Scientist: How does a binder grip a largely helical surface where greasy and aromatic side chains lie among acidic ones? That is the problem posed by this site on a MerR HTH family regulatory protein from Rhodospirillaceae.

The target: MTAKPSYPAIVVSAVTGIPRNTLNSWIHRGCIPGTSETVAGRARTFSFADIVSLACIAELVNCGVSIRVAAEIFSRQDLRSWIDVHQEYEEAGLPEEPFYVSIIKARDTEGRDYVDFALMYNAAELQAEVAARRLAVILDVSAIRRETAEKLRGA

The starting minibinder: SKRRERLTEKLRKLFEKLRKEADAMGDKNLDPEKMKDTIDEIVGIIFEINMLFFDALVIAYEAGISPRLFVIVYQFFEAELARRNQ

Computed backbone of the complex, before any changes:
Amino acid sequence: MTAKPSYPAIVVSAVTGIPRNTLNSWIHRGCIPGTSETVAGRARTFSFADIVSLACIAELVNCGVSIRVAAEIFSRQDLRSWIDVHQEYEEAGLPEEPFYVSIIKARDTEGRDYVDFALMYNAAELQAEVAARRLAVILDVSAIRRETAEKLRGA
Amino acid sequence: SKRRERLTEKLRKLFEKLRKEADAMGDKNLDPEKMKDTIDEIVGIIFEINMLFFDALVIAYEAGISPRLFVIVYQFFEAELARRNQ
């Protein structure tokens, strides 16, 4: 395996729009996925999947989803694996299908509110989710991945 | 090079087999445990010919492997890589 690029926090902040102090706060609270432990004399670094996940988290927080819920969703290995795979599809010139996450407020059997989510791997699945819900937050993860990759190439 | 060519062709056929197994389940109902033997063979060949995992992407795509299914294979590969690095 060739080593994948890694990025310092200043680049992450610039690409995602997350202020440095907010990013640091999320790190210290243990909310965000996959960052390297800081060692004396070494700066913390972020993978491409980390940056895309953080960008998605930022969008959800801006829509009123708590940081803990958003980070729980985007700490999942299957979402991170999907991000890496779809980046490879684009780099190989293969057609990719859009990937979405829906976020909804639901109730458990005891009447308590919780946040639920669904993964949608194509437009037909998105259409079915939209038809099934009166209200949802829909995040276009593929668009965020592409925007992130473009911003990183410009940096 | 003859061995690499034979293994690459076997890899292509295993992806075709995996696609057929997945088609029988439906893409939303994939059960990795039912496909485990085929996935393990695929991963074993990728290690045996020492290719980068994503060098297999075009082969898998041409065999009709969906992105959802390819992510499952990738997860198996990452688990096996971790085991080998112990």

Colleague: It must cover the nonpolar groups without stranding the charges. Every structure and outcome here is computed, with no assay behind it.

Scientist: Take that starting design as the reference. Does changing binder Tyr61 to Phe and Ile65 to Phe improve recognition?

Colleague: No, predicted recognition worsens greatly. Tyr61, in the third helix, rests against target Leu94 and Pro95, while loop residue Ile65 grazes target Tyr89. The variant has no reliable pose, so the lost hydroxyl and added bulk are both only suspects.

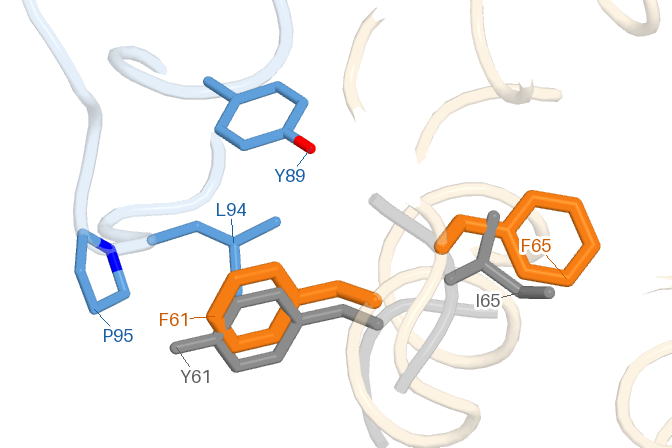
Tyr61 to Phe and Ile65 to Phe near target Tyr89, Leu94 and Pro95, with old side chains gray, new ones orange and target residues blue. Each close-up shows one of several predicted models, with close polar atoms joined by dashes; only those that persist from model to model count as bonds in the text.

Scientist: True or false: Tyr61 to Arg with Ser66 to Leu changes binding very little.

Colleague: False; predicted binding deteriorates sharply, and placement becomes uncertain. Arginine may suit the nonpolar target Leu94 and Pro95 poorly, though the loop also gains bulk where Ser66 skims target Tyr89.

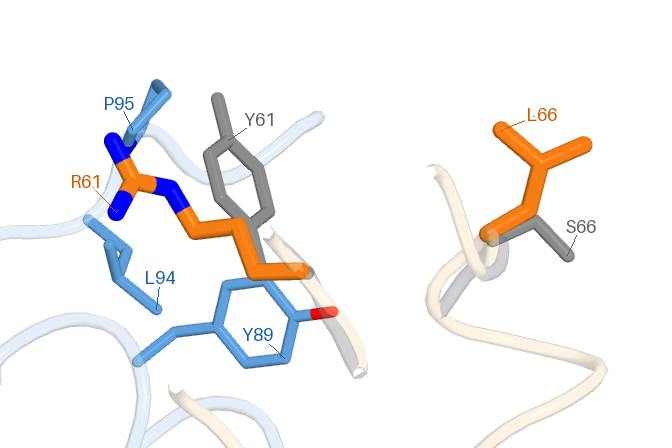
Tyr61 to Arg and Ser66 to Leu, overlaid on the earlier pose near target Tyr89, Leu94 and Pro95.

Scientist: Do Leu52 to Pro and Glu78 to Met push affinity up or down?

Colleague: Up, by a large predicted margin. Loop residue 52 gives up target Met1, and 78, in the fourth helix, goes from brushing Met1 to brushing target Gln77 and Ser81. Those contacts hardly explain it. Proline may stiffen the loop, or removing a negative charge may help near an acidic surface. Both substitutions enter the reference.

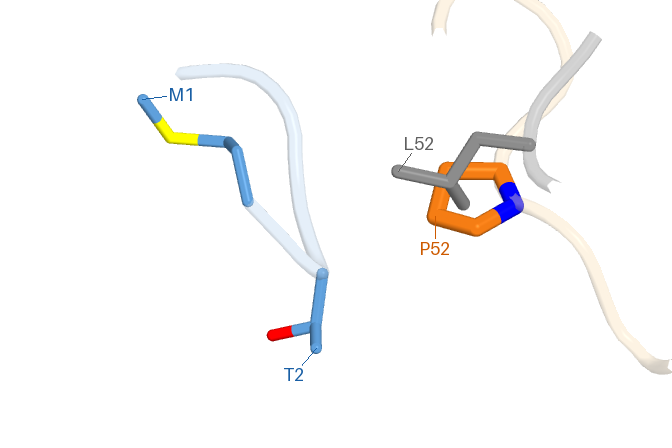
Leu52 to Pro near target Met1 and Thr2.

Scientist: Does Phe54 to Lys with Tyr61 to Glu improve recognition?

Colleague: No, predicted recognition falls steeply. Phe54, in the third helix, lies against target Val85 and Glu88; lysine only grazes Glu88 and Ala92. Glu61 keeps target Leu94 but loses Pro95 and Tyr89, which Tyr61 now covers. Binder Asn50 gains a hydrogen bond to target Met1's backbone and binder Gln75 reaches target Ser81, apparently too little compensation.

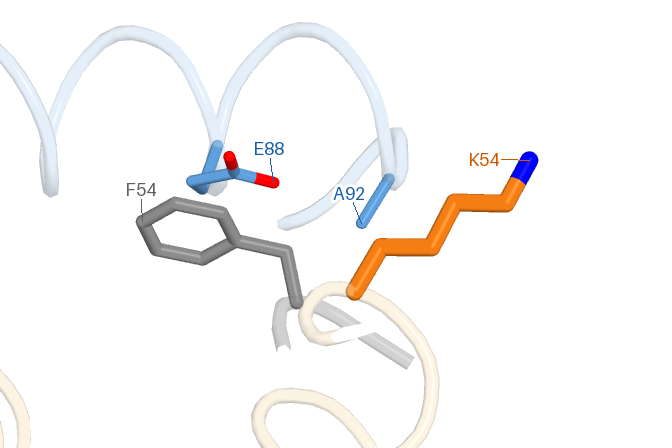
Phe54 to Lys near target Glu88 and Ala92, with the old binder overlaid on the new pose.

Scientist: True or false: Arg6 to Lys with Tyr61 to Glu makes little difference.

Colleague: False; modelled binding is far weaker, with no dependable pose. Arg6, in the first helix, has no lasting target contact, so I suspect the carboxylate replacing a ring beside target Tyr89, Leu94 and Pro95.

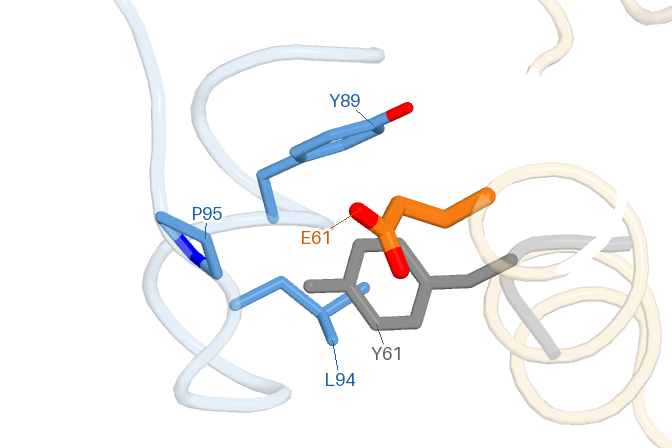
Tyr61 to Glu near target Tyr89, Leu94 and Pro95.

Scientist: Which way do Leu57 to Phe and Val71 to Ala move affinity?

Colleague: Far down, as predicted, and the pose is unresolved. Leu57, in the third helix, nestles among target Glu88, Tyr89 and Leu94; Val71, in the fourth, meets target Trp82 and Val85. The substitutions could crowd one patch and hollow out the other.

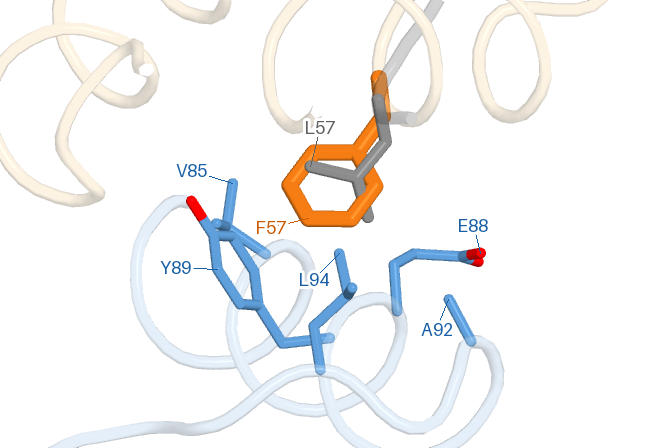
Leu57 to Phe, overlaid on the earlier pose near target Val85, Glu88, Tyr89, Ala92 and Leu94.

Scientist: Is recognition better with Phe54 to His and Leu57 to Arg?

Colleague: No, it is predicted to be much worse, without a trustworthy pose. Both originals adjoin target Glu88, which might welcome arginine, but Leu57's other partners, target Tyr89 and Leu94, probably prefer hydrocarbon.

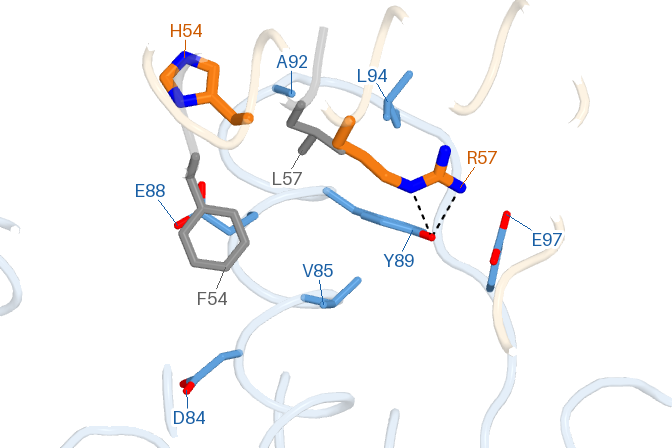
Leu57 to Arg and Phe54 to His near target Val85, Glu88, Tyr89 and Leu94.

Scientist: True or false: Phe54 to Leu with Leu57 to Phe leaves binding much the same.

Colleague: False; computed binding drops heavily. Position 54 trades target Val85 for Ala92, while Phe57 adds Val85 to its partners and binder Phe70 reaches target Tyr89. But binder Pro67, Arg68 and Val71 lose target Tyr89, Trp82 and Val85, respectively. The larger ring may displace the fourth helix.

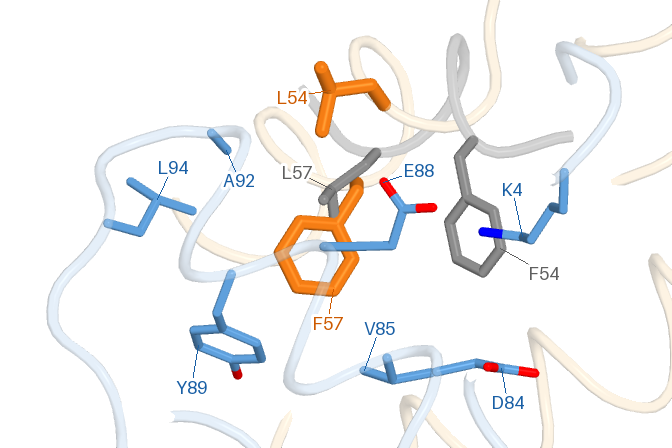
Leu57 to Phe and Phe54 to Leu near target Val85, Glu88, Tyr89, Ala92 and Leu94.

Scientist: Up or down for Leu57 to Phe with Arg68 to Met?

Colleague: Down, steeply, in the prediction, and no pose is convincing. Arg68, in the fourth helix, leans on target Trp82 and Tyr121 and forms a salt bridge with target Glu125. Methionine cannot supply that charge, although Phe57 could also be responsible.

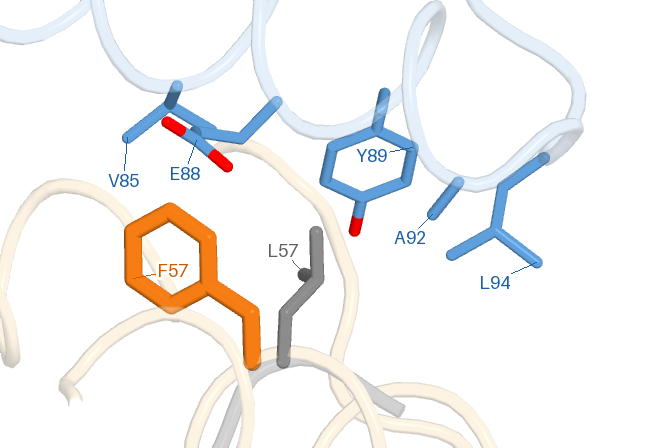
Leu57 to Phe, overlaid on the earlier pose near target Val85, Glu88, Tyr89, Ala92 and Leu94.

Scientist: Does Tyr61 to Phe with Tyr74 to Gln improve recognition?

Colleague: No, expected recognition is far poorer, with placement unsettled. Tyr74, in the fourth helix, covers target Ser81, Asp84 and Val85 and hydrogen-bonds to Asp84. Glutamine probably cannot match that reach and flat surface, but position 61 loses its hydroxyl too.

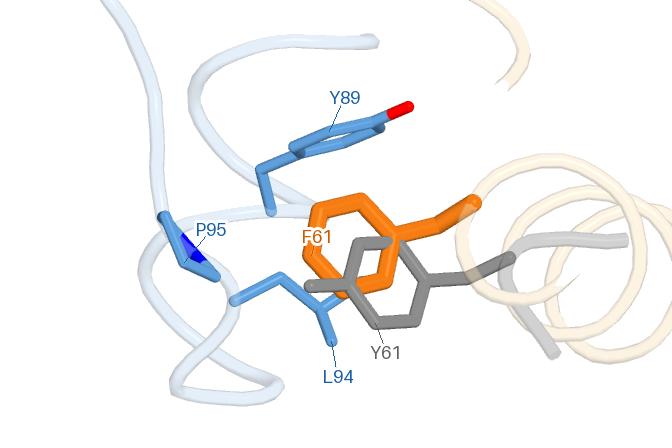
Tyr61 to Phe near target Tyr89, Leu94 and Pro95.

Scientist: True or false: Leu57 to Val with Pro67 to Val scarcely affects binding.

Colleague: False; predicted binding deteriorates. Val57 keeps target Tyr89 and Leu94 but loses Glu88, suggesting it is too short. Val67, in the fourth helix, retains target Trp82 and Tyr89 and adds His86, without a net benefit for the pair.

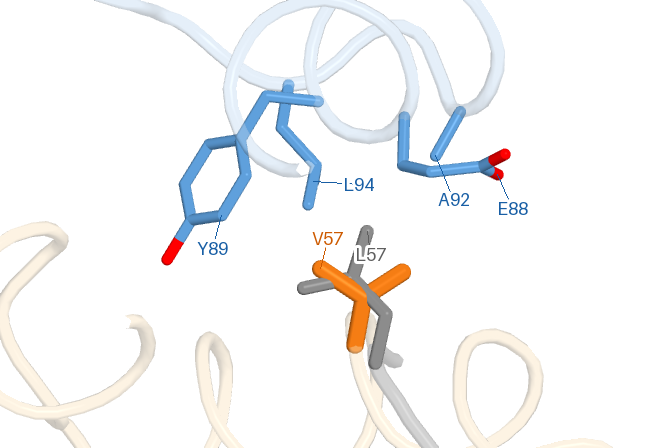
Leu57 to Val near target Glu88, Tyr89, Ala92 and Leu94.

Scientist: Do Tyr61 to Thr and Ser66 to Asp raise or lower affinity?

Colleague: They lower predicted affinity greatly and leave the pose in doubt. Threonine probably cannot span target Tyr89, Leu94 and Pro95, and aspartate brings a negative charge toward an already acidic face.

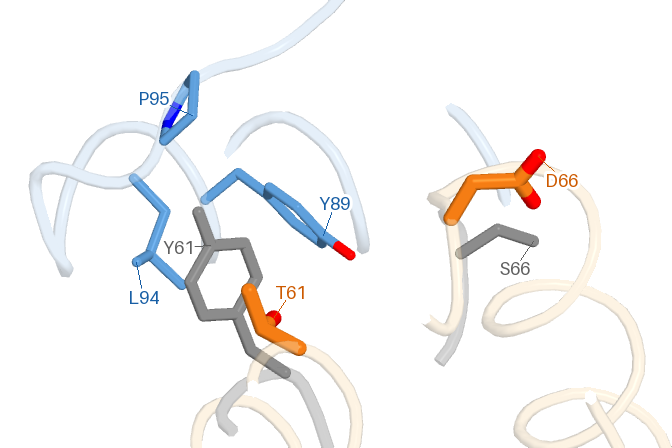
Tyr61 to Thr and Ser66 to Asp near target Tyr89, Leu94 and Pro95.

Scientist: Does Ser66 to Trp with Arg68 to Tyr improve recognition?

Colleague: No, modelled recognition suffers badly, and no clear pose emerges. Tyrosine cannot form the salt bridge to target Glu125, and tryptophan may not fit where serine skims target Tyr89.

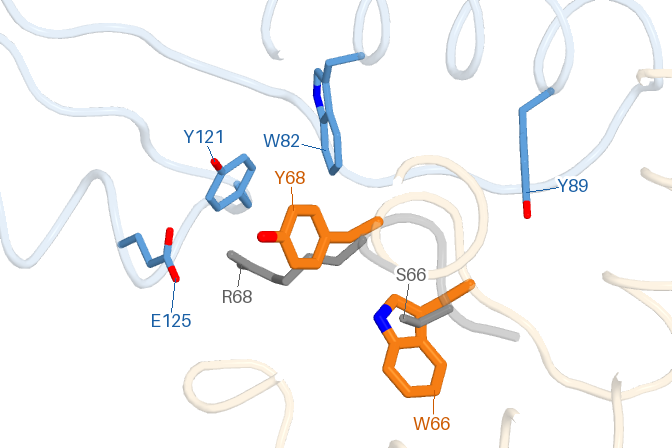
Arg68 to Tyr and Ser66 to Trp near target Trp82, Tyr89, Tyr121 and Glu125.

Scientist: True or false: Lys28 to Tyr with Tyr61 to Phe changes little.

Colleague: False; predicted binding weakens. Loop residue 28 still touches target Glu125 but exchanges its salt bridge for a hydrogen bond to target Asn122. Phe61 holds target Leu94 and Pro95 but lets go of Tyr89. Either loss could matter.

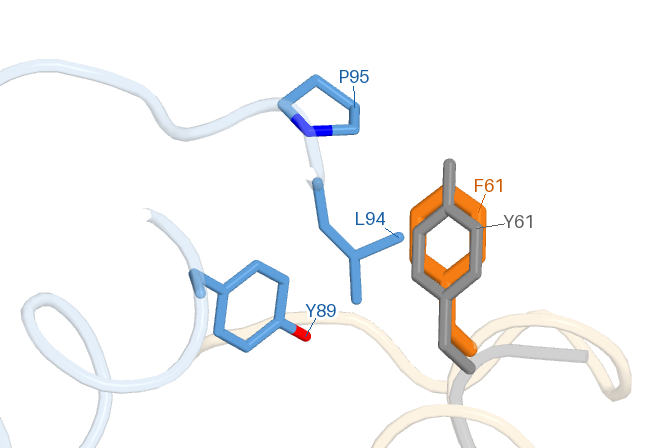
Tyr61 to Phe near target Tyr89, Leu94 and Pro95.

Scientist: Do Phe54 to Lys and Phe70 to Ala push affinity up or down?

Colleague: Up, in the prediction, and both enter the reference. Lys54 leaves target Val85, makes a backbone hydrogen bond with Glu88 and lies against Glu91. In the fourth helix, Ala70 merely brushes target Val85, which Phe70 covered, and Tyr89. Binder Phe47 and Asn50 gain target Met1, and binder Phe53 gains target Glu88, while binder Pro67 loses target Tyr89. Removing the rings may let the binder resettle. Lys54's earlier setback may therefore reflect Glu61, though neither substitution here is isolated.

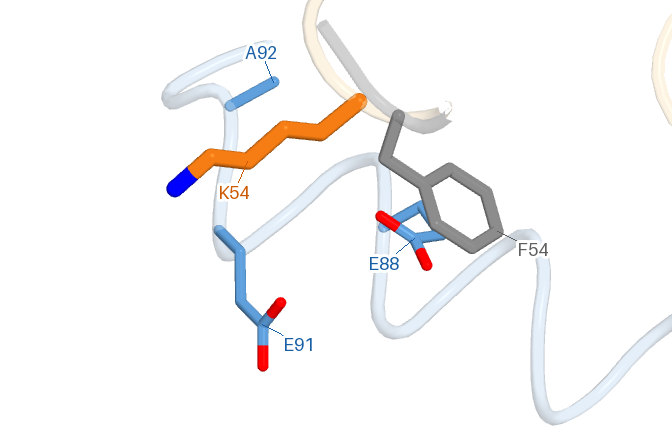
Phe54 to Lys near target Glu88, Glu91 and Ala92, with the old binder overlaid on the new pose.

Scientist: Which design is best overall?

Colleague: That one, carrying Pro52, Lys54, Ala70 and Met78. It has a confident modelled interface and far better predicted binding than the start.

Its sequence: SKRRERLTEKLRKLFEKLRKEADAMGDKNLDPEKMKDTIDEIVGIIFEINMPFKDALVIAYEAGISPRLAVIVYQFFMAELARRNQ

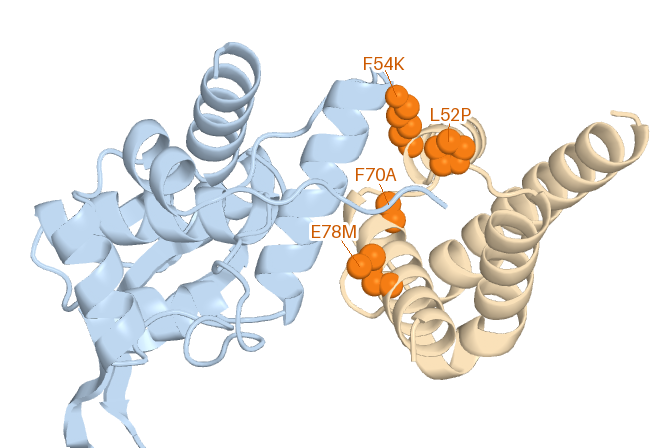
The final complex, with the target pale blue, the binder pale orange and side chains differing from the start as orange spheres.

Scientist: So what does this target want?

Colleague: The predictions favor a medium aliphatic at binder position 57 and tyrosine at 61, against target Tyr89, Leu94 and Pro95. They favor nonpolar Val71 on target Trp82 and Val85, Tyr74 hydrogen-bonding to target Asp84, and positive Arg68 pairing with target Glu125. Lys54 beside the target's glutamates is favored together with a small Ala70, as is Pro52 together with Met78. Avoid resizing 57, putting charged or small residues at 61, or removing the positive charges near target Glu125. Since every substitution comes paired, these single-position preferences remain inferences.